Scientist: The target is a helix-hairpin-helix DNA-binding motif class 1 domain-containing protein from unclassified candidate division NC10.

Target sequence: MRAEAPTPIKVDLNQAGVEELGRLPGITPSLAERIARNRPYRKLDDLVTRKVLGKKQFARIRELVLVNRGSQ

Starting antibody Fv, numbered sequentially along each chain: VH: QVQLQQSGAEVKKPGESLKISCEASGYTDDYFIIGWVRQMPGKGLEWMGIIFLEDSDTRYSPPFQGQVTITADRSITTAYLEWSSLKASDTAMYYCARGPGPLGLGGFDPWGQGTLVTVSS VL: DIQMTQSPDSLAVSLGERATINCESSQTLFEYLYRGDVLAWYQQKPGQPPKLLISWASRRASGVPDRFSGSGSGTSFTLTISSLQAEDVAVYYCQQSSNYTATFGQGTRLEIK

Here is the predicted structure of the unmutated complex.
Amino acid sequence: MRAEAPTPIKVDLNQAGVEELGRLPGITPSLAERIARNRPYRKLDDLVTRKVLGKKQFARIRELVLVNRGSQ
Amino acid sequence: QVQLQQSGAEVKKPGESLKISCEASGYTDDYFIIGWVRQMPGKGLEWMGIIFLEDSDTRYSPPFQGQVTITADRSITTAYLEWSSLKASDTAMYYCARGPGPLGLGGFDPWGQGTLVTVSS
Amino acid sequence: DIQMTQSPDSLAVSLGERATINCESSQTLFEYLYRGDVLAWYQQKPGQPPKLLISWASRRASGVPDRFSGSGSGTSFTLTISSLQAEDVAVYYCQQSSNYTATFGQGTRLEIK
């Protein structure tokens, strides 16, 4: 049985700079720019349903990203 | 819990084809990855490649690209390792193991019991 | 491709003594967002499949005795057996896994002196 992974730092899809987006596994500079260009995101699945990322690209980062819902 | 059951030992001649299997049970994750590892007699562990059971996407270690084929049948949660034309140098123990999660992180656990493949004239 | 080099290739250690096995990677294994190193250690006894001992450089897998510990970061890692037992005779492998690829070290054979 594998040990638990450390608790990750999460990257905000709507607020993070391109450099910070590029720290996500499998996210190249061009992919980071594509993520930023397609803002805003209402939910994480928007990355896949709007074809910004493929399913596998999304799966790699799913636990490392968030969408801040604090806007009123 | 996840268990991996491999197909039985094989004795083959050079030039013959072979497909060995690794059946996963207790699987509950959509991103279940099976990796294949070769261990030649008296040698260390060599990573061959992985497959995602959900969609059969594969990644090969460069020395094995084009040398073997990794496939899967999601309906029976089974991965396969296949040779179209065996060589004597393919004689080895072949293990399957559950690979790291979606991030490719962590270690391989559990491992199958191994399938001994012997290729001789 | 990330190369993994273990040292020594073999060692003999007396029962109850400390055994130390080193592993070097050609690139950092640190994953920034997880704040941890993606390095695993395995034990393989004759006729058996490998068994996971350590993941994330220092985190013991379930059921692994606490005499096994992992340490190190970046490119340099160590597996330590604090008090060698007879059942610890095996070959030990380090392994990195990133981007759905994996690389094993060449292995270190541990024997009783």

Colleague: All structures and outcomes here are computed predictions, with no experimental check.

Scientist: What happens with VH Leu103→Arg and VL Gly36→Ser?

Colleague: They bring a predicted gain and become the current lead. The starting design has no reliable placement, whereas now Arg103 in CDR-H3 lies against target Pro25 and Leu64, and Ser36 in CDR-L1 meets target Pro6. Arginine's long hydrocarbon stem may suit that nonpolar patch, but either edit could be responsible.

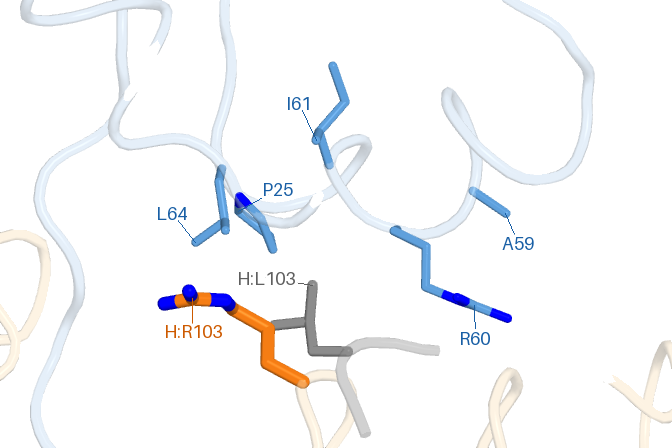
VH Leu103→Arg near target Pro25 and Leu64, with the old side chain gray, the new one orange and target residues blue. Throughout, dashed lines are the polar contacts of just the one model drawn; a bond that most other predictions lack is treated as absent in the text.

Scientist: From there, what about VL Ser36→Trp with VL Arg59→Glu?

Colleague: The modelled interaction gets much weaker. Both original residues touch target Pro6, and Arg59 in CDR-L2 hydrogen-bonds to the backbone of target Glu4. Afterward, the antibody has no dependable position. Tryptophan's bulk or the reversed charge could explain that.

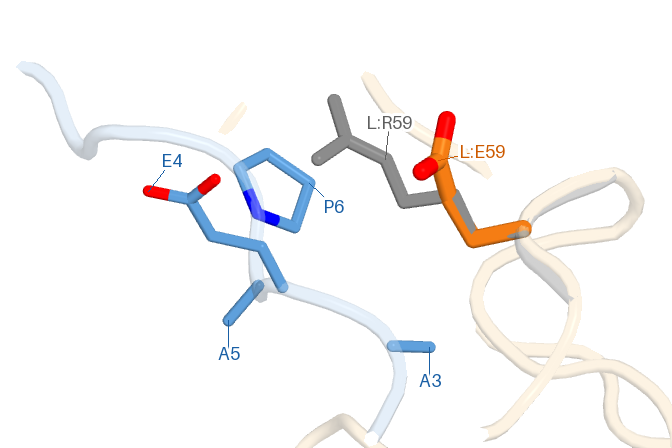
VL Arg59→Glu overlaid on the earlier pose, beside target Ala3 through Pro6.

Scientist: And VL Arg60→Ala?

Colleague: The prediction is essentially unchanged, so the current lead stays. Either residue at this CDR-L2 position only grazes target Ala3, suggesting the long side chain adds little. Elsewhere, VH Arg103 picks up contact with target Glu63.

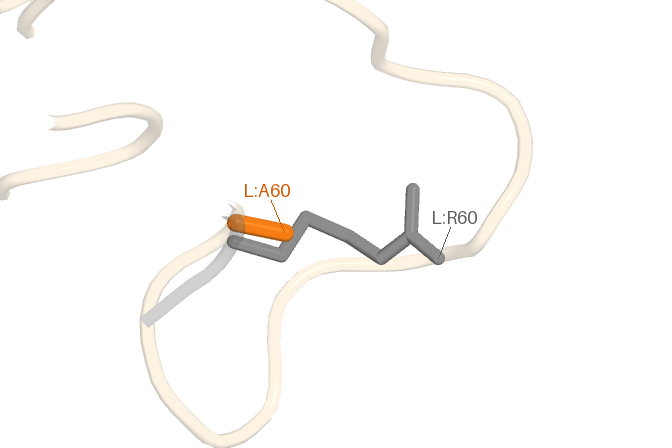
VL Arg60→Ala, with no target residue close enough to draw.

Scientist: How does VL Tyr34→Leu fare?

Colleague: It is expected to hurt badly. Tyr34 in CDR-L1 rests against target Pro6, Pro8 and Leu64, and with leucine the placement becomes uncertain. Aromatic rings stack well on prolines, which leucine may be unable to match.

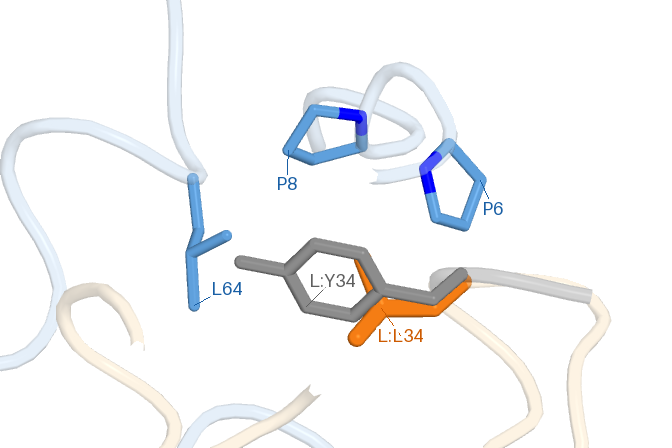
VL Tyr34→Leu beside target Pro6, Pro8 and Leu64.

Scientist: What about VH Asp30→Asn, VL Tyr32→Phe and VL Tyr34→Phe together?

Colleague: That is a large predicted loss, with no trustworthy pose. In the current lead, Asp30 in CDR-H1 makes no lasting contact, Tyr32 in CDR-L1 leans on target Arg23, and Tyr34 covers the proline patch. Both rings survive, so their hydroxyls may matter, though the Asp30 edit cannot be excluded.

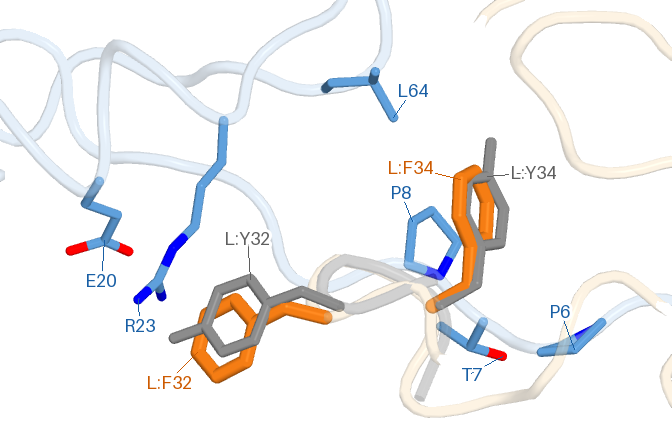
VL Tyr34→Phe and Tyr32→Phe near target Pro6, Pro8, Glu20, Arg23 and Leu64.

Scientist: And VH Asp55→Ser with VL Tyr32→Phe?

Colleague: The modelled interaction weakens sharply. Asp55 in CDR-H2 touches target Lys56 and forms a salt bridge with target Arg60. Serine removes that charge while phenylalanine removes the hydroxyl near target Arg23, and the complex no longer settles. Either could be the cause.

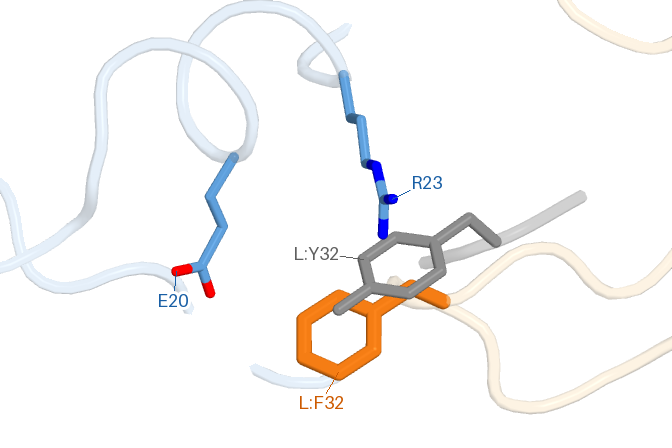
VL Tyr32→Phe beside target Glu20 and Arg23.

Scientist: What do VL Trp56→Leu, Ser62→Trp and Tyr100→Trp do?

Colleague: Together they are expected to hurt considerably. In CDR-L2, Trp56 covers target Ala5 and Pro6, and Ser62 touches target Met1; Tyr100 in CDR-L3 meets target Arg60. With one side chain shrunk and the others enlarged, no clear pose emerges, and the effects cannot be separated.

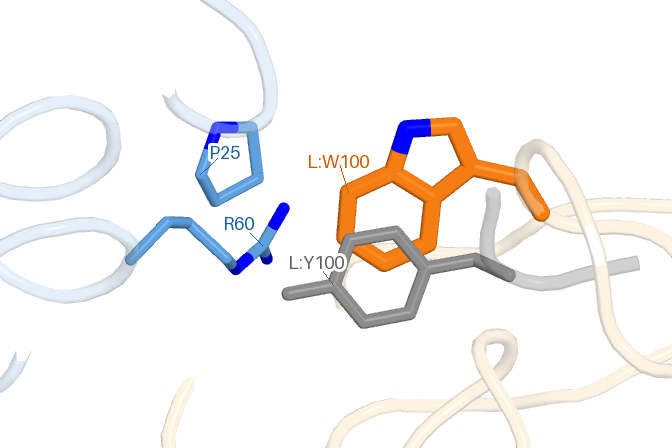
VL Tyr100→Trp overlaid on the earlier pose, near target Pro25 and Arg60.

Scientist: And VL Trp56→Arg alone?

Colleague: A large predicted loss follows, and the placement becomes unreliable. Tryptophan offers target Ala5 and Pro6 a broad, flat face, which flexible, charged arginine probably cannot replace.

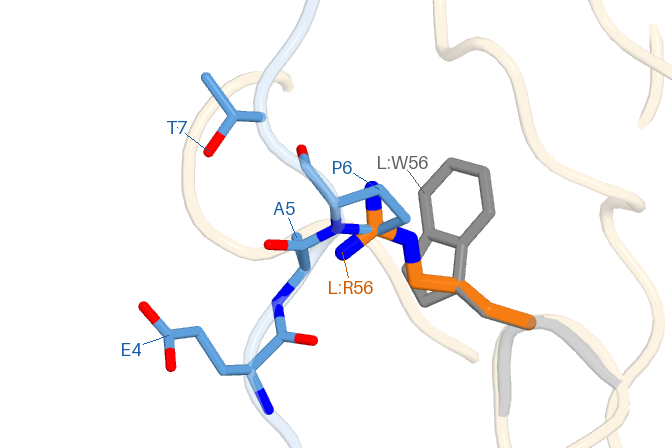
VL Trp56→Arg overlaid on the earlier pose, beside target Glu4 through Thr7.

Scientist: What about VL Leu33→Phe?

Colleague: The modelled interaction gets stronger, making this the current lead. Leu33 in CDR-L1 touches target Leu24 and shares a backbone hydrogen bond with target Ile9. Phenylalanine keeps both and also nestles against target Ile9, Val11, Arg23 and Leu64, apparently filling a mostly hydrophobic pocket better. Neighboring VL Tyr32 gains a hydrogen bond to target Glu20.

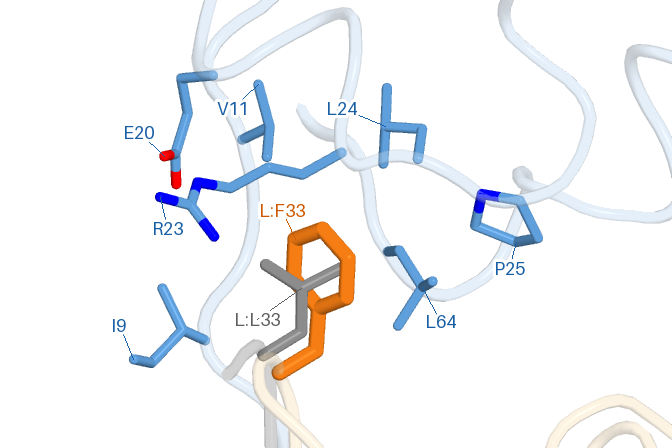
VL Leu33→Phe among target Ile9, Val11, Arg23, Leu24 and Leu64.

Scientist: How does VH Asp55→Leu compare with that?

Colleague: It is expected to hurt a great deal. Aspartate sits against target Lys56, while leucine merely brushes target Ala59. The antibody shifts, and VL Tyr32 loses its bond to target Glu20. This basic part of the target probably prefers an acidic partner.

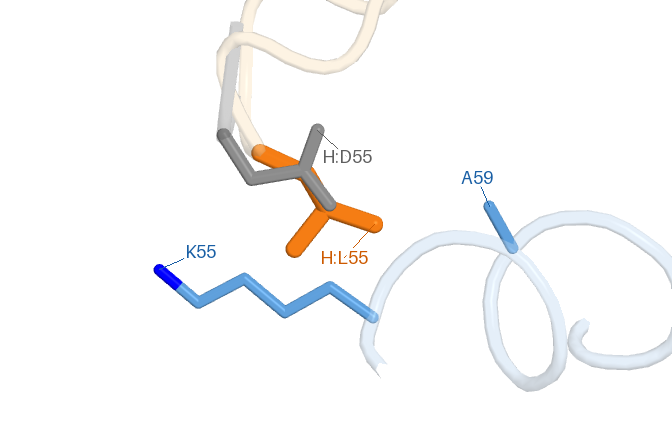
VH Asp55→Leu near target Lys55 and Ala59, with the old binder overlaid on the new pose.

Scientist: And VL Val38→Thr?

Colleague: The modelled interaction holds about level, and the edit is not kept. Neither of these similarly shaped residues makes lasting target contact from this spot in CDR-L1.

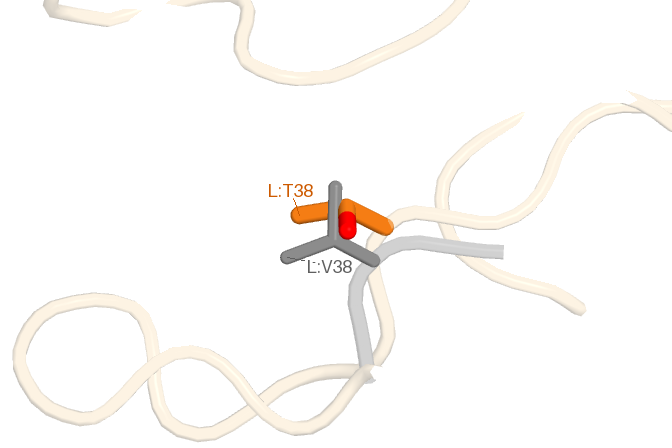
VL Val38→Thr, with no target residue within drawing range.

Scientist: What about VL Ser36→Arg with VL Arg59→Thr?

Colleague: The pair gives a large predicted loss. Position 36 still touches target Pro6, but Thr59 only skims target Ala3, giving up arginine's contact with Pro6 and its bond to the target Glu4 backbone. Threonine may be too short, although the bulkier Arg36 could also contribute.

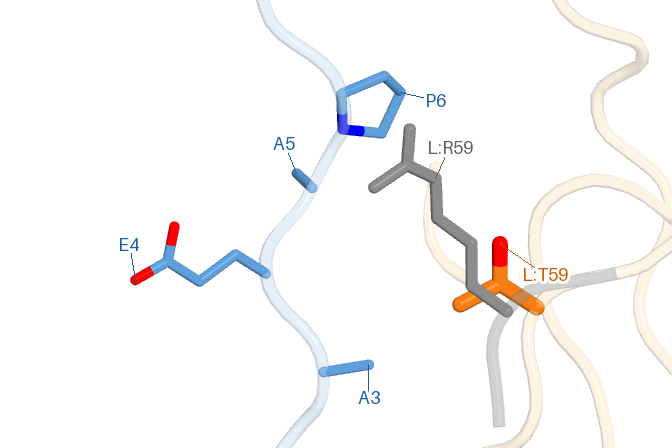
VL Arg59→Thr beside target Ala3 through Pro6.

Scientist: And VH Pro100→Arg, VH Gly104→Pro and VL Ser55→Ala?

Colleague: These are expected to help, and all carry forward into the current lead. Direct contacts don't explain it: neither CDR-H3 position steadily touches the target, and framework position 55 only grazes target Ala3, before and after. VH Tyr31 does gain a hydrogen bond to the target Ala59 backbone. A change in loop shape is plausible, but no single edit can be credited.

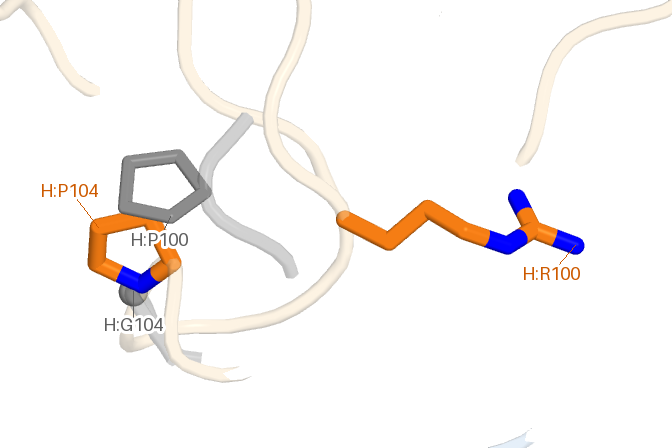
VH Pro100→Arg and Gly104→Pro, with the old binder overlaid on the new pose and no target residue close enough to draw.

Scientist: What does VL Phe33→Gly do?

Colleague: The modelled interaction gets far weaker. The backbone bond to target Ile9 survives, but the ring's contacts with target Val11, Arg23, Leu24 and Leu64 vanish. VH Tyr31 and Phe52 also lose their respective links to target Ala59 and Arg60, while VH Asp55 trades packing for a salt bridge with target Lys56. Filling the pocket appears to steady the wider interface.

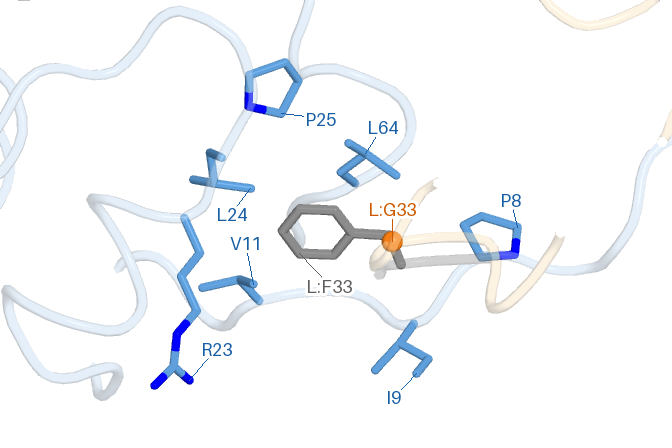
VL Phe33→Gly among target Ile9, Val11, Arg23, Leu24 and Leu64.

Scientist: And VH Asp55→Leu with VL Tyr34→Phe?

Colleague: Expect them to hurt severely, with no convincing pose left. In the current lead, Asp55 meets target Lys56, and Tyr34 hydrogen-bonds to target Glu63 besides covering the proline patch. Phenylalanine cannot make that bond, but Asp55→Leu is already a predicted loss alone, so the hydroxyl's share is unclear.

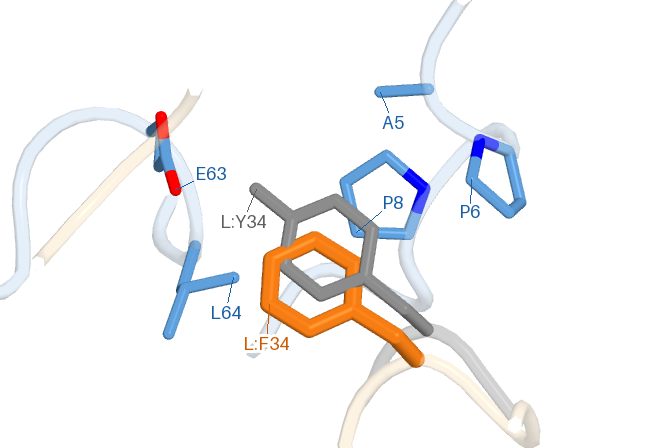
VL Tyr34→Phe overlaid on the earlier pose, near target Pro6, Pro8, Glu63 and Leu64.

Scientist: How about VL Ala55→His?

Colleague: There is no appreciable predicted change, so alanine stays. Both residues sit at the fringe, hardly reaching target Ala3. VH Tyr31 loses its bond to target Ala59, which suggests that bond alone is not decisive.

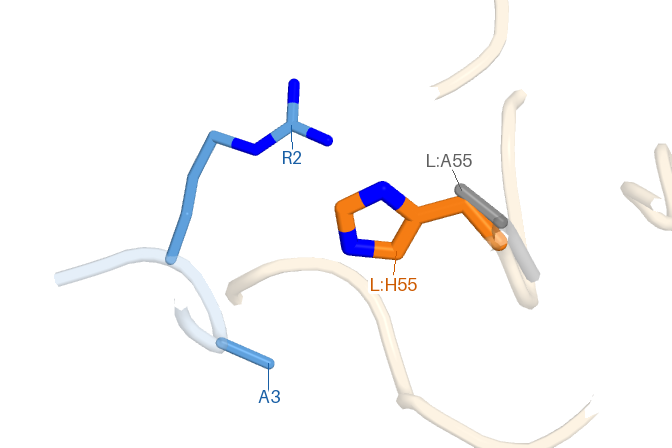
VL Ala55→His near target Arg2 and Ala3.

Scientist: And VL Tyr34→Ile?

Colleague: The predicted loss is large. Isoleucine still touches target Pro6 and Pro8 but loses target Leu64 and the bond to target Glu63, and VH Tyr31 comes away from target Ala59. Tyrosine's reach and polar tip seem to matter beyond simple hydrophobicity.

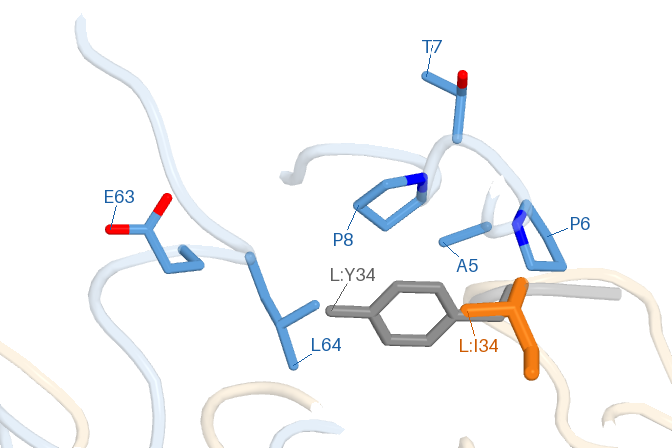
VL Tyr34→Ile near target Pro6, Pro8, Glu63 and Leu64.

Scientist: What about VH Phe52→Asp with VL Tyr34→Leu?

Colleague: The modelled interaction becomes much weaker. In CDR-H2, position 52 exchanges ring contact with target Arg60 for a salt bridge to target Lys56, which VH Asp55 stops touching. Leu34 keeps the prolines but loses target Glu63 and Leu64. VH Pro102 moves from target Glu63 to Ala59, VH Tyr31 loses its bond, and VL Ser36 gains contact with target Pro6. Tyr34→Leu is already expected to hurt alone, so Asp52's own effect is unresolved.

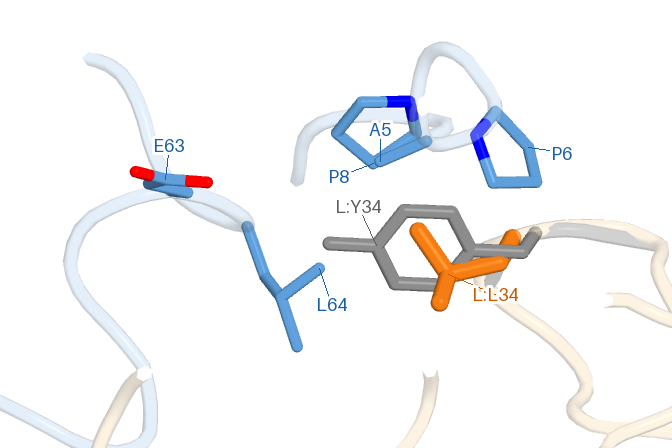
VL Tyr34→Leu near target Pro6, Pro8, Glu63 and Leu64.

Scientist: Which design comes out best overall?

Colleague: The one carrying VH Pro100→Arg, Leu103→Arg and Gly104→Pro, plus VL Leu33→Phe, Gly36→Ser and Ser55→Ala. It is a large predicted gain over the start, with moderate confidence in its interface.

Final sequence: VH: QVQLQQSGAEVKKPGESLKISCEASGYTDDYFIIGWVRQMPGKGLEWMGIIFLEDSDTRYSPPFQGQVTITADRSITTAYLEWSSLKASDTAMYYCARGRGPRPLGGFDPWGQGTLVTVSS VL: DIQMTQSPDSLAVSLGERATINCESSQTLFEYFYRSDVLAWYQQKPGQPPKLLIAWASRRASGVPDRFSGSGSGTSFTLTISSLQAEDVAVYYCQQSSNYTATFGQGTRLEIK

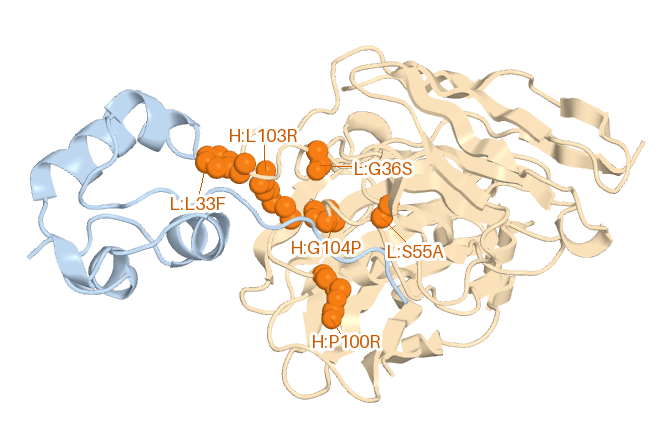
The final complex, with the target pale blue, the binder pale orange and side chains that differ from the start as orange spheres.

Scientist: So what does this target want from a binder?

Colleague: The predictions favor aromatic side chains on its nonpolar surfaces. VL Phe33 fills the pocket around target Val11, Leu24 and Leu64, VL Tyr34 spans target Pro6, Pro8 and Leu64 while bonding to target Glu63, and VL Trp56 covers target Ala5 and Pro6. They also favor acidic residues facing target Lys56 and Arg60, where VH Asp55 sits and VH Asp57 forms salt bridges.

With less direct evidence, they support VL Tyr32 bonding to target Glu20, VL Arg59 reaching the target Glu4 backbone, and VH Arg103 against target Pro25. They argue against emptying the VL Phe33 pocket, replacing VL Tyr34 with an aliphatic residue, swapping VL Trp56 for arginine, or making VH Asp55 hydrophobic.